The target is a diguanylate cyclase from Mycobacteriales: MERRRADPDTALGYLEGLPALVLLERLPVPVLALDRDGHVVHVNSAFEAMLGYPHDALSGRSMRDLLPTASPPRPVTEDLKQSAGTIVTLTHRDGSAVRAAISKSVLTRADDPVLLVCFHDVTEQLWDGGHAPTLG

The starting minibinder is: SNEEIEREIQQLRDLYRDVEDNIADLEKFIKTAGGEERERAERIIDILEIMKEVIEAMIELMEEFLQ

Predicted starting complex, target first:
């Protein structure tokens, strides 16, 4: 291994800036982190592209901005936790609906300060009738 | 299409492997690092472990839509 490239101050900054953040930012999976109050802590490029937002437009915004206006009340973070493994509807910046399967929270500690989830955009797949039907 | 989903899953598996390689490199770095350098590298490893879990969760979600 080349310790010269791992020089403590420069190498650690390199690792923080390149391996972790580059991989998260370039991950082809839409990722969302919310705080307890339902505000966006972080989204990656895939999430921004899914909903049509420019880079860095979502940090600090309420998750309510990304849900249909008829969404039920608070708390948003708890509602999303209960939605794990189901298809939710998100609002694209242009006002259209995006249908996405939402994962369980990746962070499962008892005192979760952040909800971290990923999404699989299924809008095209559901267009052919893959929507979770209401059983009657 | 199913072919696109399977291609994306394979890309995610390849990325998972790349993340594992990065963690292994950081673990080697930690063996010789001290103090604040070690603490920063440990936080980066924690993030990379989270990324592995995200990748696994996404593959699981996508596999549900292949059937």
């Amino acid at each position: 291994m080349e310790r010269r490239r791992a020089d403590p101050d420069t190498a650690l900054g390199y690792l923080e800036g390149l391996p972790a953040l580059v991989l998260l930012e370039r991950l082809p999976v839409p990722v969302l982190a919310l705080d307890r109050d339902g505000h966006v802590v972080h989204v990656n490029s895939a999430f921004e592209a899914m909903l049509g937002y420019p880079h860095d437009a979502l940090s600090g915004r309420s998750m309510r901005d990304l849900l249909p206006t008829a969404s039920p009340p608070r708390p948003v973070t708890e509602d999303l936790k209960q939605s794990a493994g189901t298809i939710v509807t998100l609002t694209h910046r242009d006002g259209s609906a995006v249908r996405a399967a939402i994962s369980k929270s990746v962070l499962t500690r008892a005192d979760d300060p952040v909800l971290l989830v990923c999404f699989h955009d299924v809008t095209e797949q559901l267009w052919d009738g893959g929507h979770a039907p209401t059983l009657g | 299409s199913n072919e696109e989903i399977e291609r994306e899953i394979q890309q995610l598996r390849d990325l998972y492997r790349d993340v594992e390689d990065n963690i292994a490199d950081l673990e080697k770095f930690i063996k010789t690092a001290g103090g604040e350098e070690r603490e920063r590298a440990e936080r980066i490893i924690d993030i990379l472990e989270i990324m592995k879990e995200v990748i696994e969760a996404m593959i699981e979600l996508m596999e549900e839509f292949l059937q």

All structures and effects on binding described here are computed predictions, not measurements.

What happens with tryptophan in place of both Val54 and Met58, in the binder's second helix? Predicted affinity falls, and the start remains the running best. Val54 lies against the target's Leu27, Val106 and Cys118, and Met58 against its Val29, Cys118, Phe119 and His120. The variant cannot be placed reliably, suggesting too little room for two large rings.

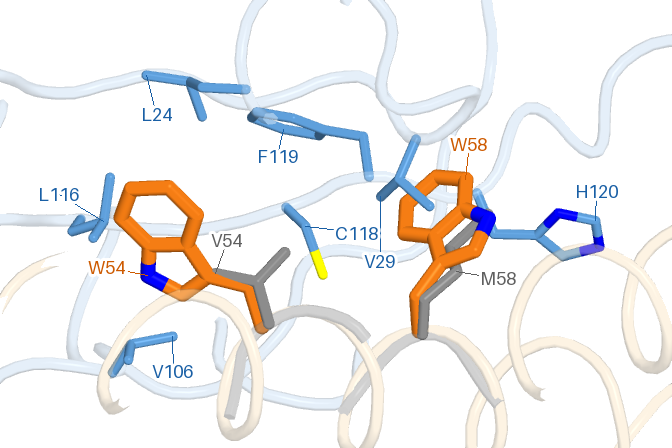
Tryptophan (orange) in place of Val54 and Met58 (gray), overlaid on the earlier pose, with target residues including Val106 and Cys118 in blue. In every panel, a dashed line is a polar contact in that particular model; the text counts only contacts that most of the models share.

How does the binder fare with tyrosine in place of both Asn22 and Ile50, one in each helix? It is a poorer predicted binder, so neither change stays. Asn22 has no steady partner, while Ile50 meets the target's Leu107. The variant has no dependable binding position, and either tyrosine could be responsible.

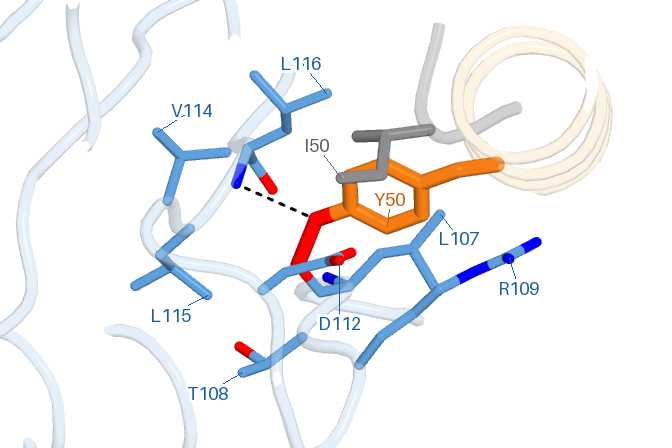
Tyrosine in place of Ile50, with the target's Leu107, Thr108 and Leu116.

What about tryptophan in place of Phe65, near the second helix's end? Predicted affinity falls, and phenylalanine stays. Its ring rests on the target's Ile87, Ala101, His120 and Val122. With tryptophan the complex becomes uncertain, perhaps because the larger ring fits this patch badly.

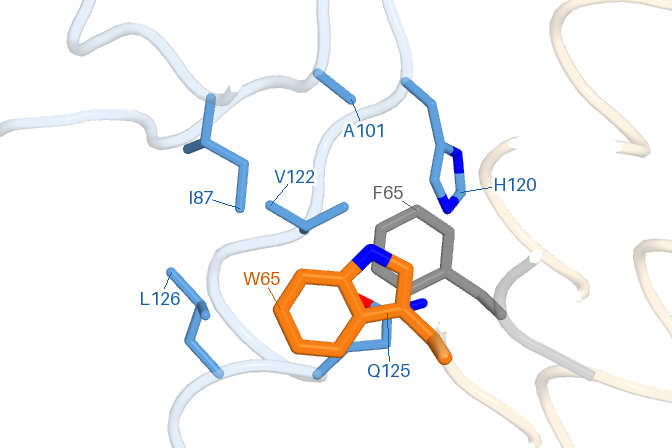
Tryptophan in place of Phe65, with the target's Ile87, Ala101, His120 and Val122.

What follows from arginine in place of Ile5 and leucine in place of Ile44? Predicted affinity is about level, and neither is kept. Arginine loosens a contact with the target's Gln125, while leucine only grazes its Leu15. The binder's Arg40 gains a salt bridge to target Glu16, without net benefit.

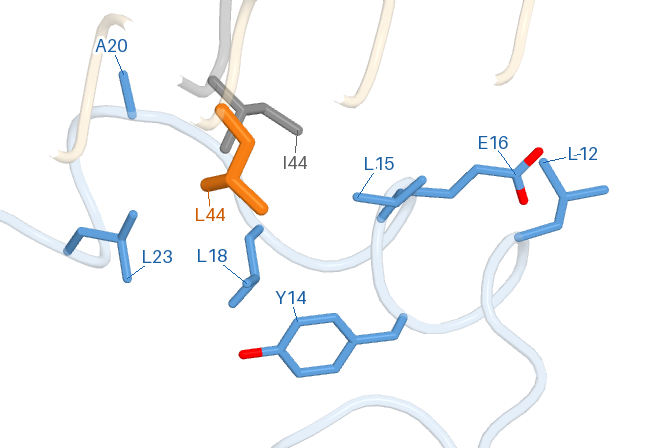
Leucine in place of Ile44, with the target's Leu15 and Glu16.

What does phenylalanine in place of Glu37 do? The variant is about as good a predicted binder as the running best, which stands. Glutamate has no lasting contact, whereas the ring reaches the target's Leu12. An added hydrophobic contact need not bring a gain.

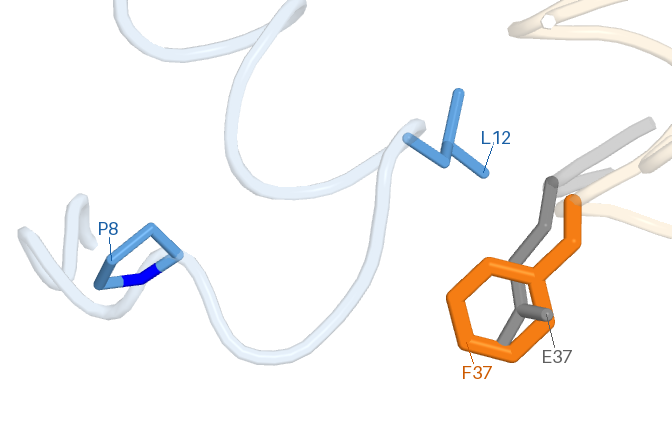
Phenylalanine in place of Glu37, with the target's Pro8 and Leu12.

How do lysine in place of Glu8 and alanine in place of Met58 compare? Predicted affinity rises sharply, making this the running best. Lys8, in the first helix, brushes the target's Pro28, and Ala58 retains only target Val29 among methionine's partners. Meanwhile the binder's Gln11, Val54 and Leu61 gain contacts with the target's Pro28, Leu116 and Phe119, respectively. A smaller residue at 58 may let the helices settle closer, though the two changes are not tested separately.

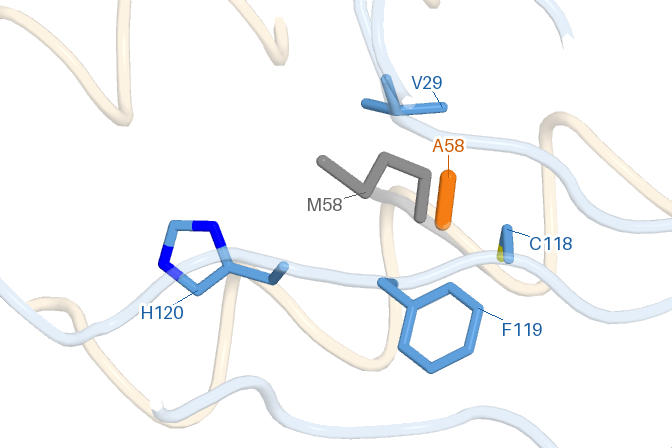
Alanine in place of Met58, with the target's Val29, Cys118, Phe119 and His120.

What comes of leucine in place of Ile47 and alanine in place of Leu61? This is a far poorer predicted binder and is dropped. Ile47 touches the target's Ala20, while Leu61 spans target residues Ala101 to Ser103 and Cys118 to His120. No reliable complex emerges. Losing leucine's broad hydrophobic coverage seems the likelier cause, but position 47 may contribute.

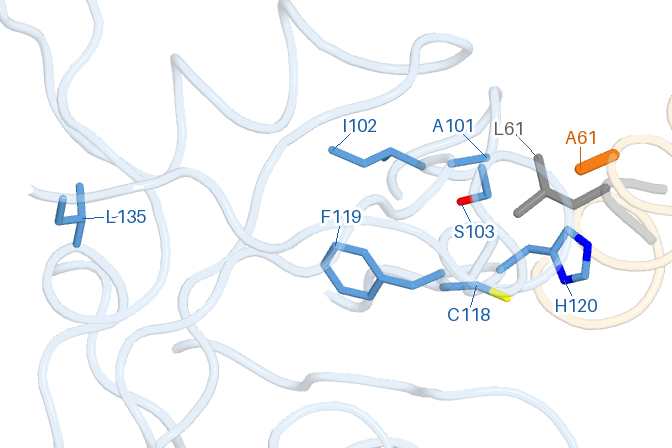
Alanine in place of Leu61, with the target's Ala101, Ile102, Phe119 and His120.

And tyrosine in place of Glu37 with threonine in place of Ala57? Predicted affinity hardly moves, so the running best stands. Tyrosine, like glutamate, finds no steady partner. The bulkier threonine firms up alanine's faint contact with the target's Val106, to no evident advantage.

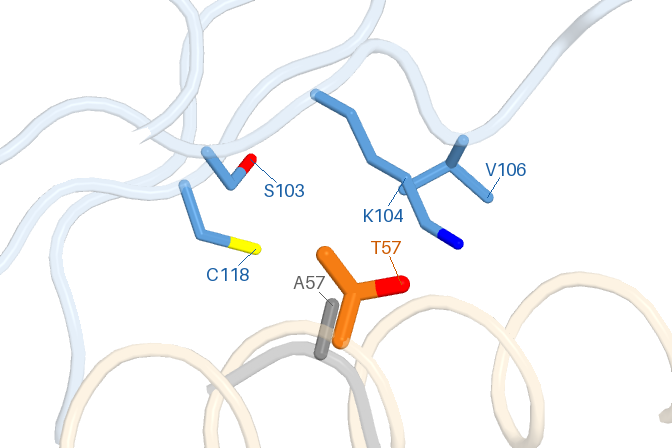
Threonine in place of Ala57, with the target's Ser103, Lys104, Val106 and Cys118.

What happens with alanine in place of both Lys8 and Glu64? Predicted affinity falls steeply, and both changes are discarded. The binder's position 8 and Gln11 lose touch with the target's Pro28, which may loosen the first helix. Position 64 has no steady contact before or after, yet its role cannot be excluded.

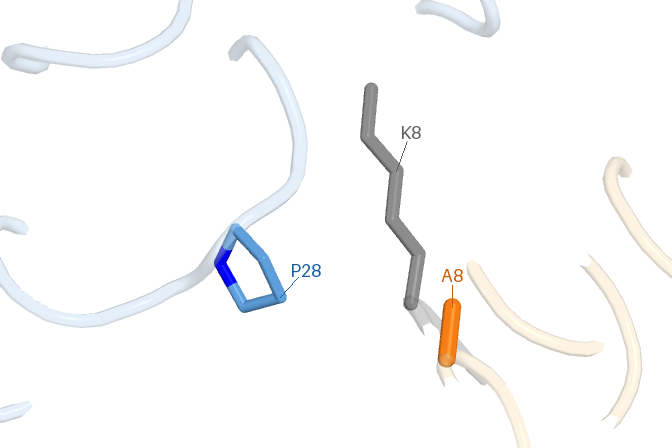
Alanine in place of Lys8, with the target's Pro28.

How does glutamate in place of Asp18, in the first helix, fare? It gives a better predicted binder, the new running best. Aspartate has no stable partner, but glutamate forms a salt bridge with the target's Arg26. The charge is the same, so the extra methylene probably supplies the necessary reach.

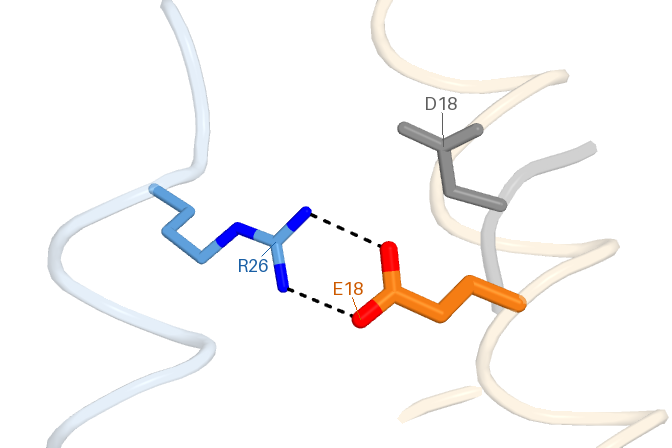
Glutamate in place of Asp18, with the target's Arg26.

What about arginine in place of Ile47 and tyrosine in place of Ala58? Predicted affinity falls a long way, and neither is kept. Ile47 and Ala58 sit against the target's Ala20 and Cys118, respectively, and the variant finds no convincing fit. Crowding at 58 would agree with the earlier tryptophan and alanine results, although a charge beside nonpolar target Ala20 could also hurt.

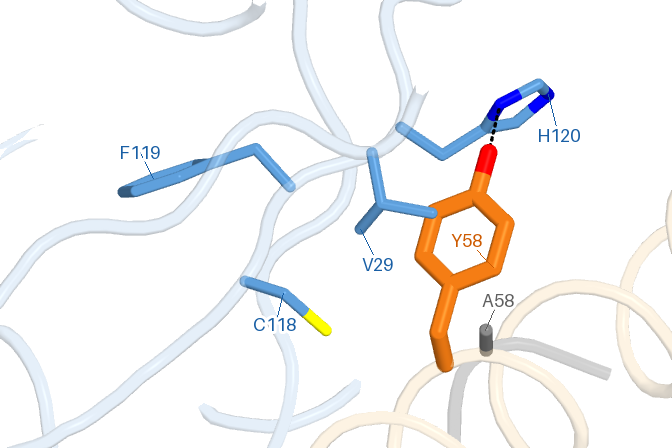
Tyrosine in place of Ala58, with the target's Val29, Cys118 and His120.

What results from tryptophan in place of Ile44 and isoleucine in place of Leu61? The variant is a poorer predicted binder and is set aside. Where Ile44 skims the target's Pro19, tryptophan lies on its Leu15 and Glu16, and Ile61 keeps all of leucine's partners. These contacts do not explain the loss, though isoleucine's branching near the backbone may suit the helix less well.

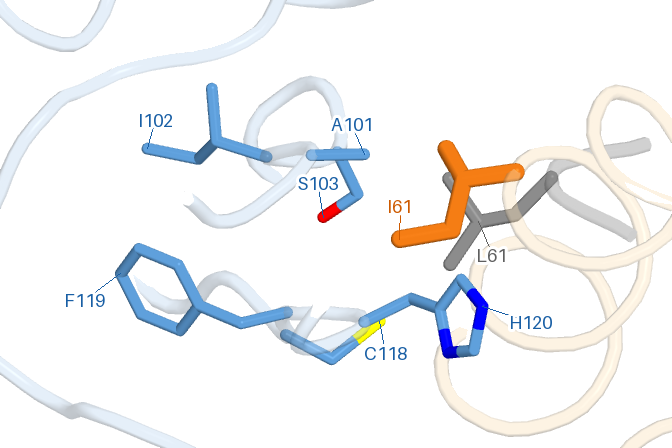
Isoleucine in place of Leu61, with the target's Ala101, Ser103, Cys118 and His120.

What do isoleucine in place of Lys8 and tryptophan in place of Ile47 do? Predicted affinity rises, and both enter the running best. Position 8 still meets the target's Pro28, and position 47 its Ala20, while the binder's Leu26 and Ile44 gain contacts with target Leu12 and Leu15, respectively. Both new side chains plausibly offer more hydrophobic surface to nonpolar partners, but neither can be credited alone.

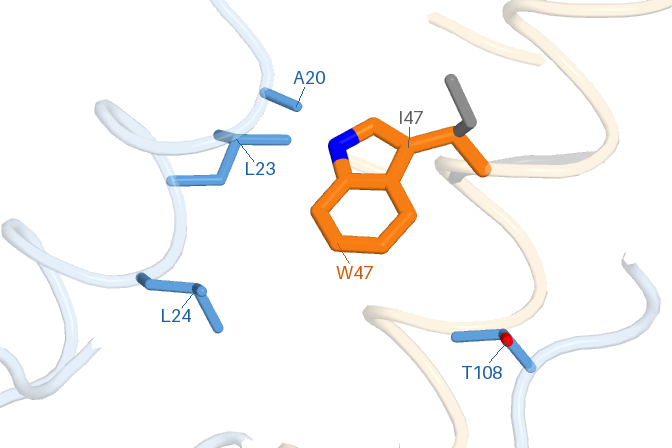
Tryptophan in place of Ile47, the old binder overlaid on the new pose, with the target's Ala20, Leu23 and Leu24.

And tyrosine in place of Ile44 with leucine in place of Ala57? Predicted affinity is essentially unchanged, and neither is adopted. Position 44 trades the target's Leu15 and Glu16 for its Pro19, while position 57 stays against target Lys104. The binder's Leu26 and Glu37 lose contact with target Leu12, without apparent net cost.

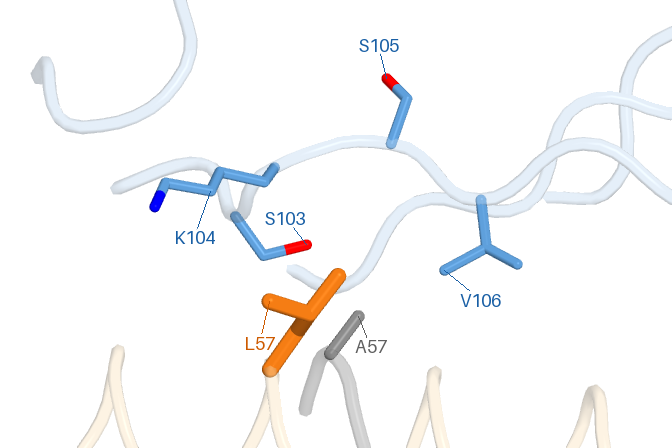
Leucine in place of Ala57, with the target's Ser103, Lys104 and Val106.

How does the binder respond to glutamine in place of Phe29 and asparagine in place of Leu61? It becomes a poorer predicted binder, so the running best holds. Gln29 only grazes the target's Leu12, on which phenylalanine rests. Asn61 hydrogen-bonds to the backbone of target Ala101 but loses target Ile102, Phe119 and His120. The new bond apparently cannot repay the hydrophobic packing lost across the two sites.

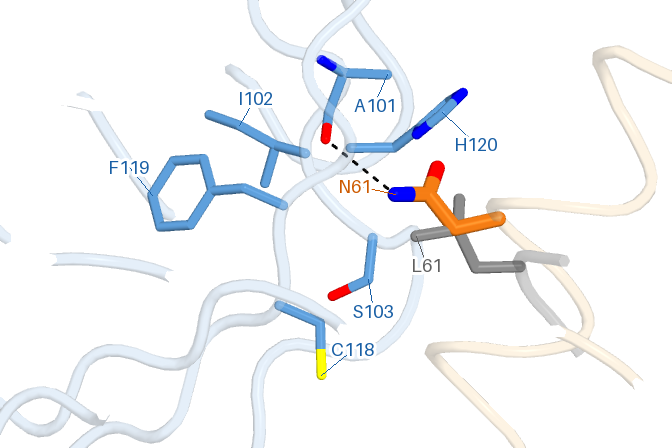
Asparagine in place of Leu61, with the target's Ala101, Ile102, Phe119 and His120.

What does aspartate in place of Glu64 do? Predicted affinity falls, and glutamate stays. Only a faint contact with the target's Gly85 disappears, which explains little. Aspartate's weaker tendency to form helices may matter, though that would not account for the earlier variant carrying alanine here.

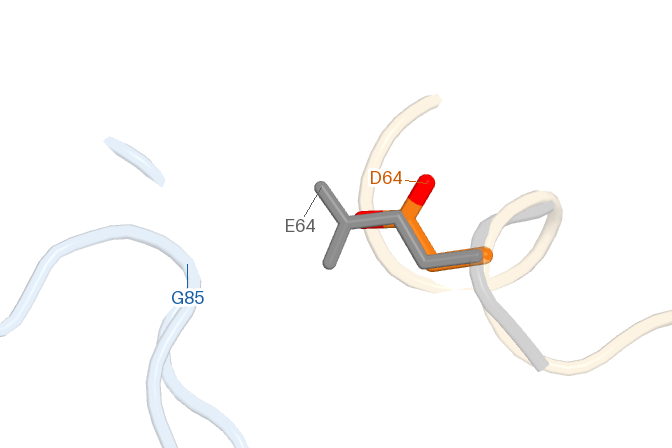
Aspartate in place of Glu64, with the target's Gly85.

The best design overall, a far better predicted binder than the start, has isoleucine in place of Glu8, glutamate in place of Asp18, tryptophan in place of Ile47 and alanine in place of Met58: SNEEIERIIQQLRDLYREVEDNIADLEKFIKTAGGEERERAERIIDWLEIMKEVIEAAIELMEEFLQ

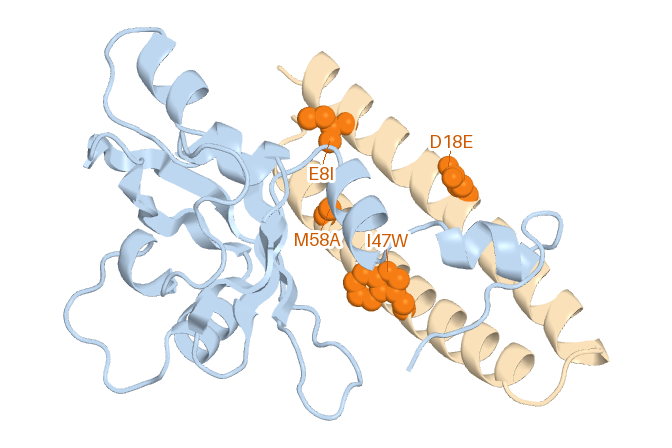
The final complex, with the target pale blue, the binder pale orange and side chains that differ from the start as orange spheres.

The predictions favor a hydrophobic face on the binder's second helix, with carefully sized side chains. Trp47 and Met51 cover the target's helix around Ala20 to Leu24. Val54, a small Ala58, Leu61 and Phe65 follow its strands and adjoining loops, around Ala101 to Val106 and Leu116 to Val122. On the first helix, the favored residues are isoleucine at 8, against target Pro28, and glutamate at 18, long enough to reach target Arg26. Binder positions 37, 44 and 57 accept several changes without predicted gain.

The predictions argue against tryptophan at 65 and aspartate at 64. From paired changes, and so less certainly, they also disfavor large rings at 54 and 58, any tested replacement for Leu61, and alanine at 8.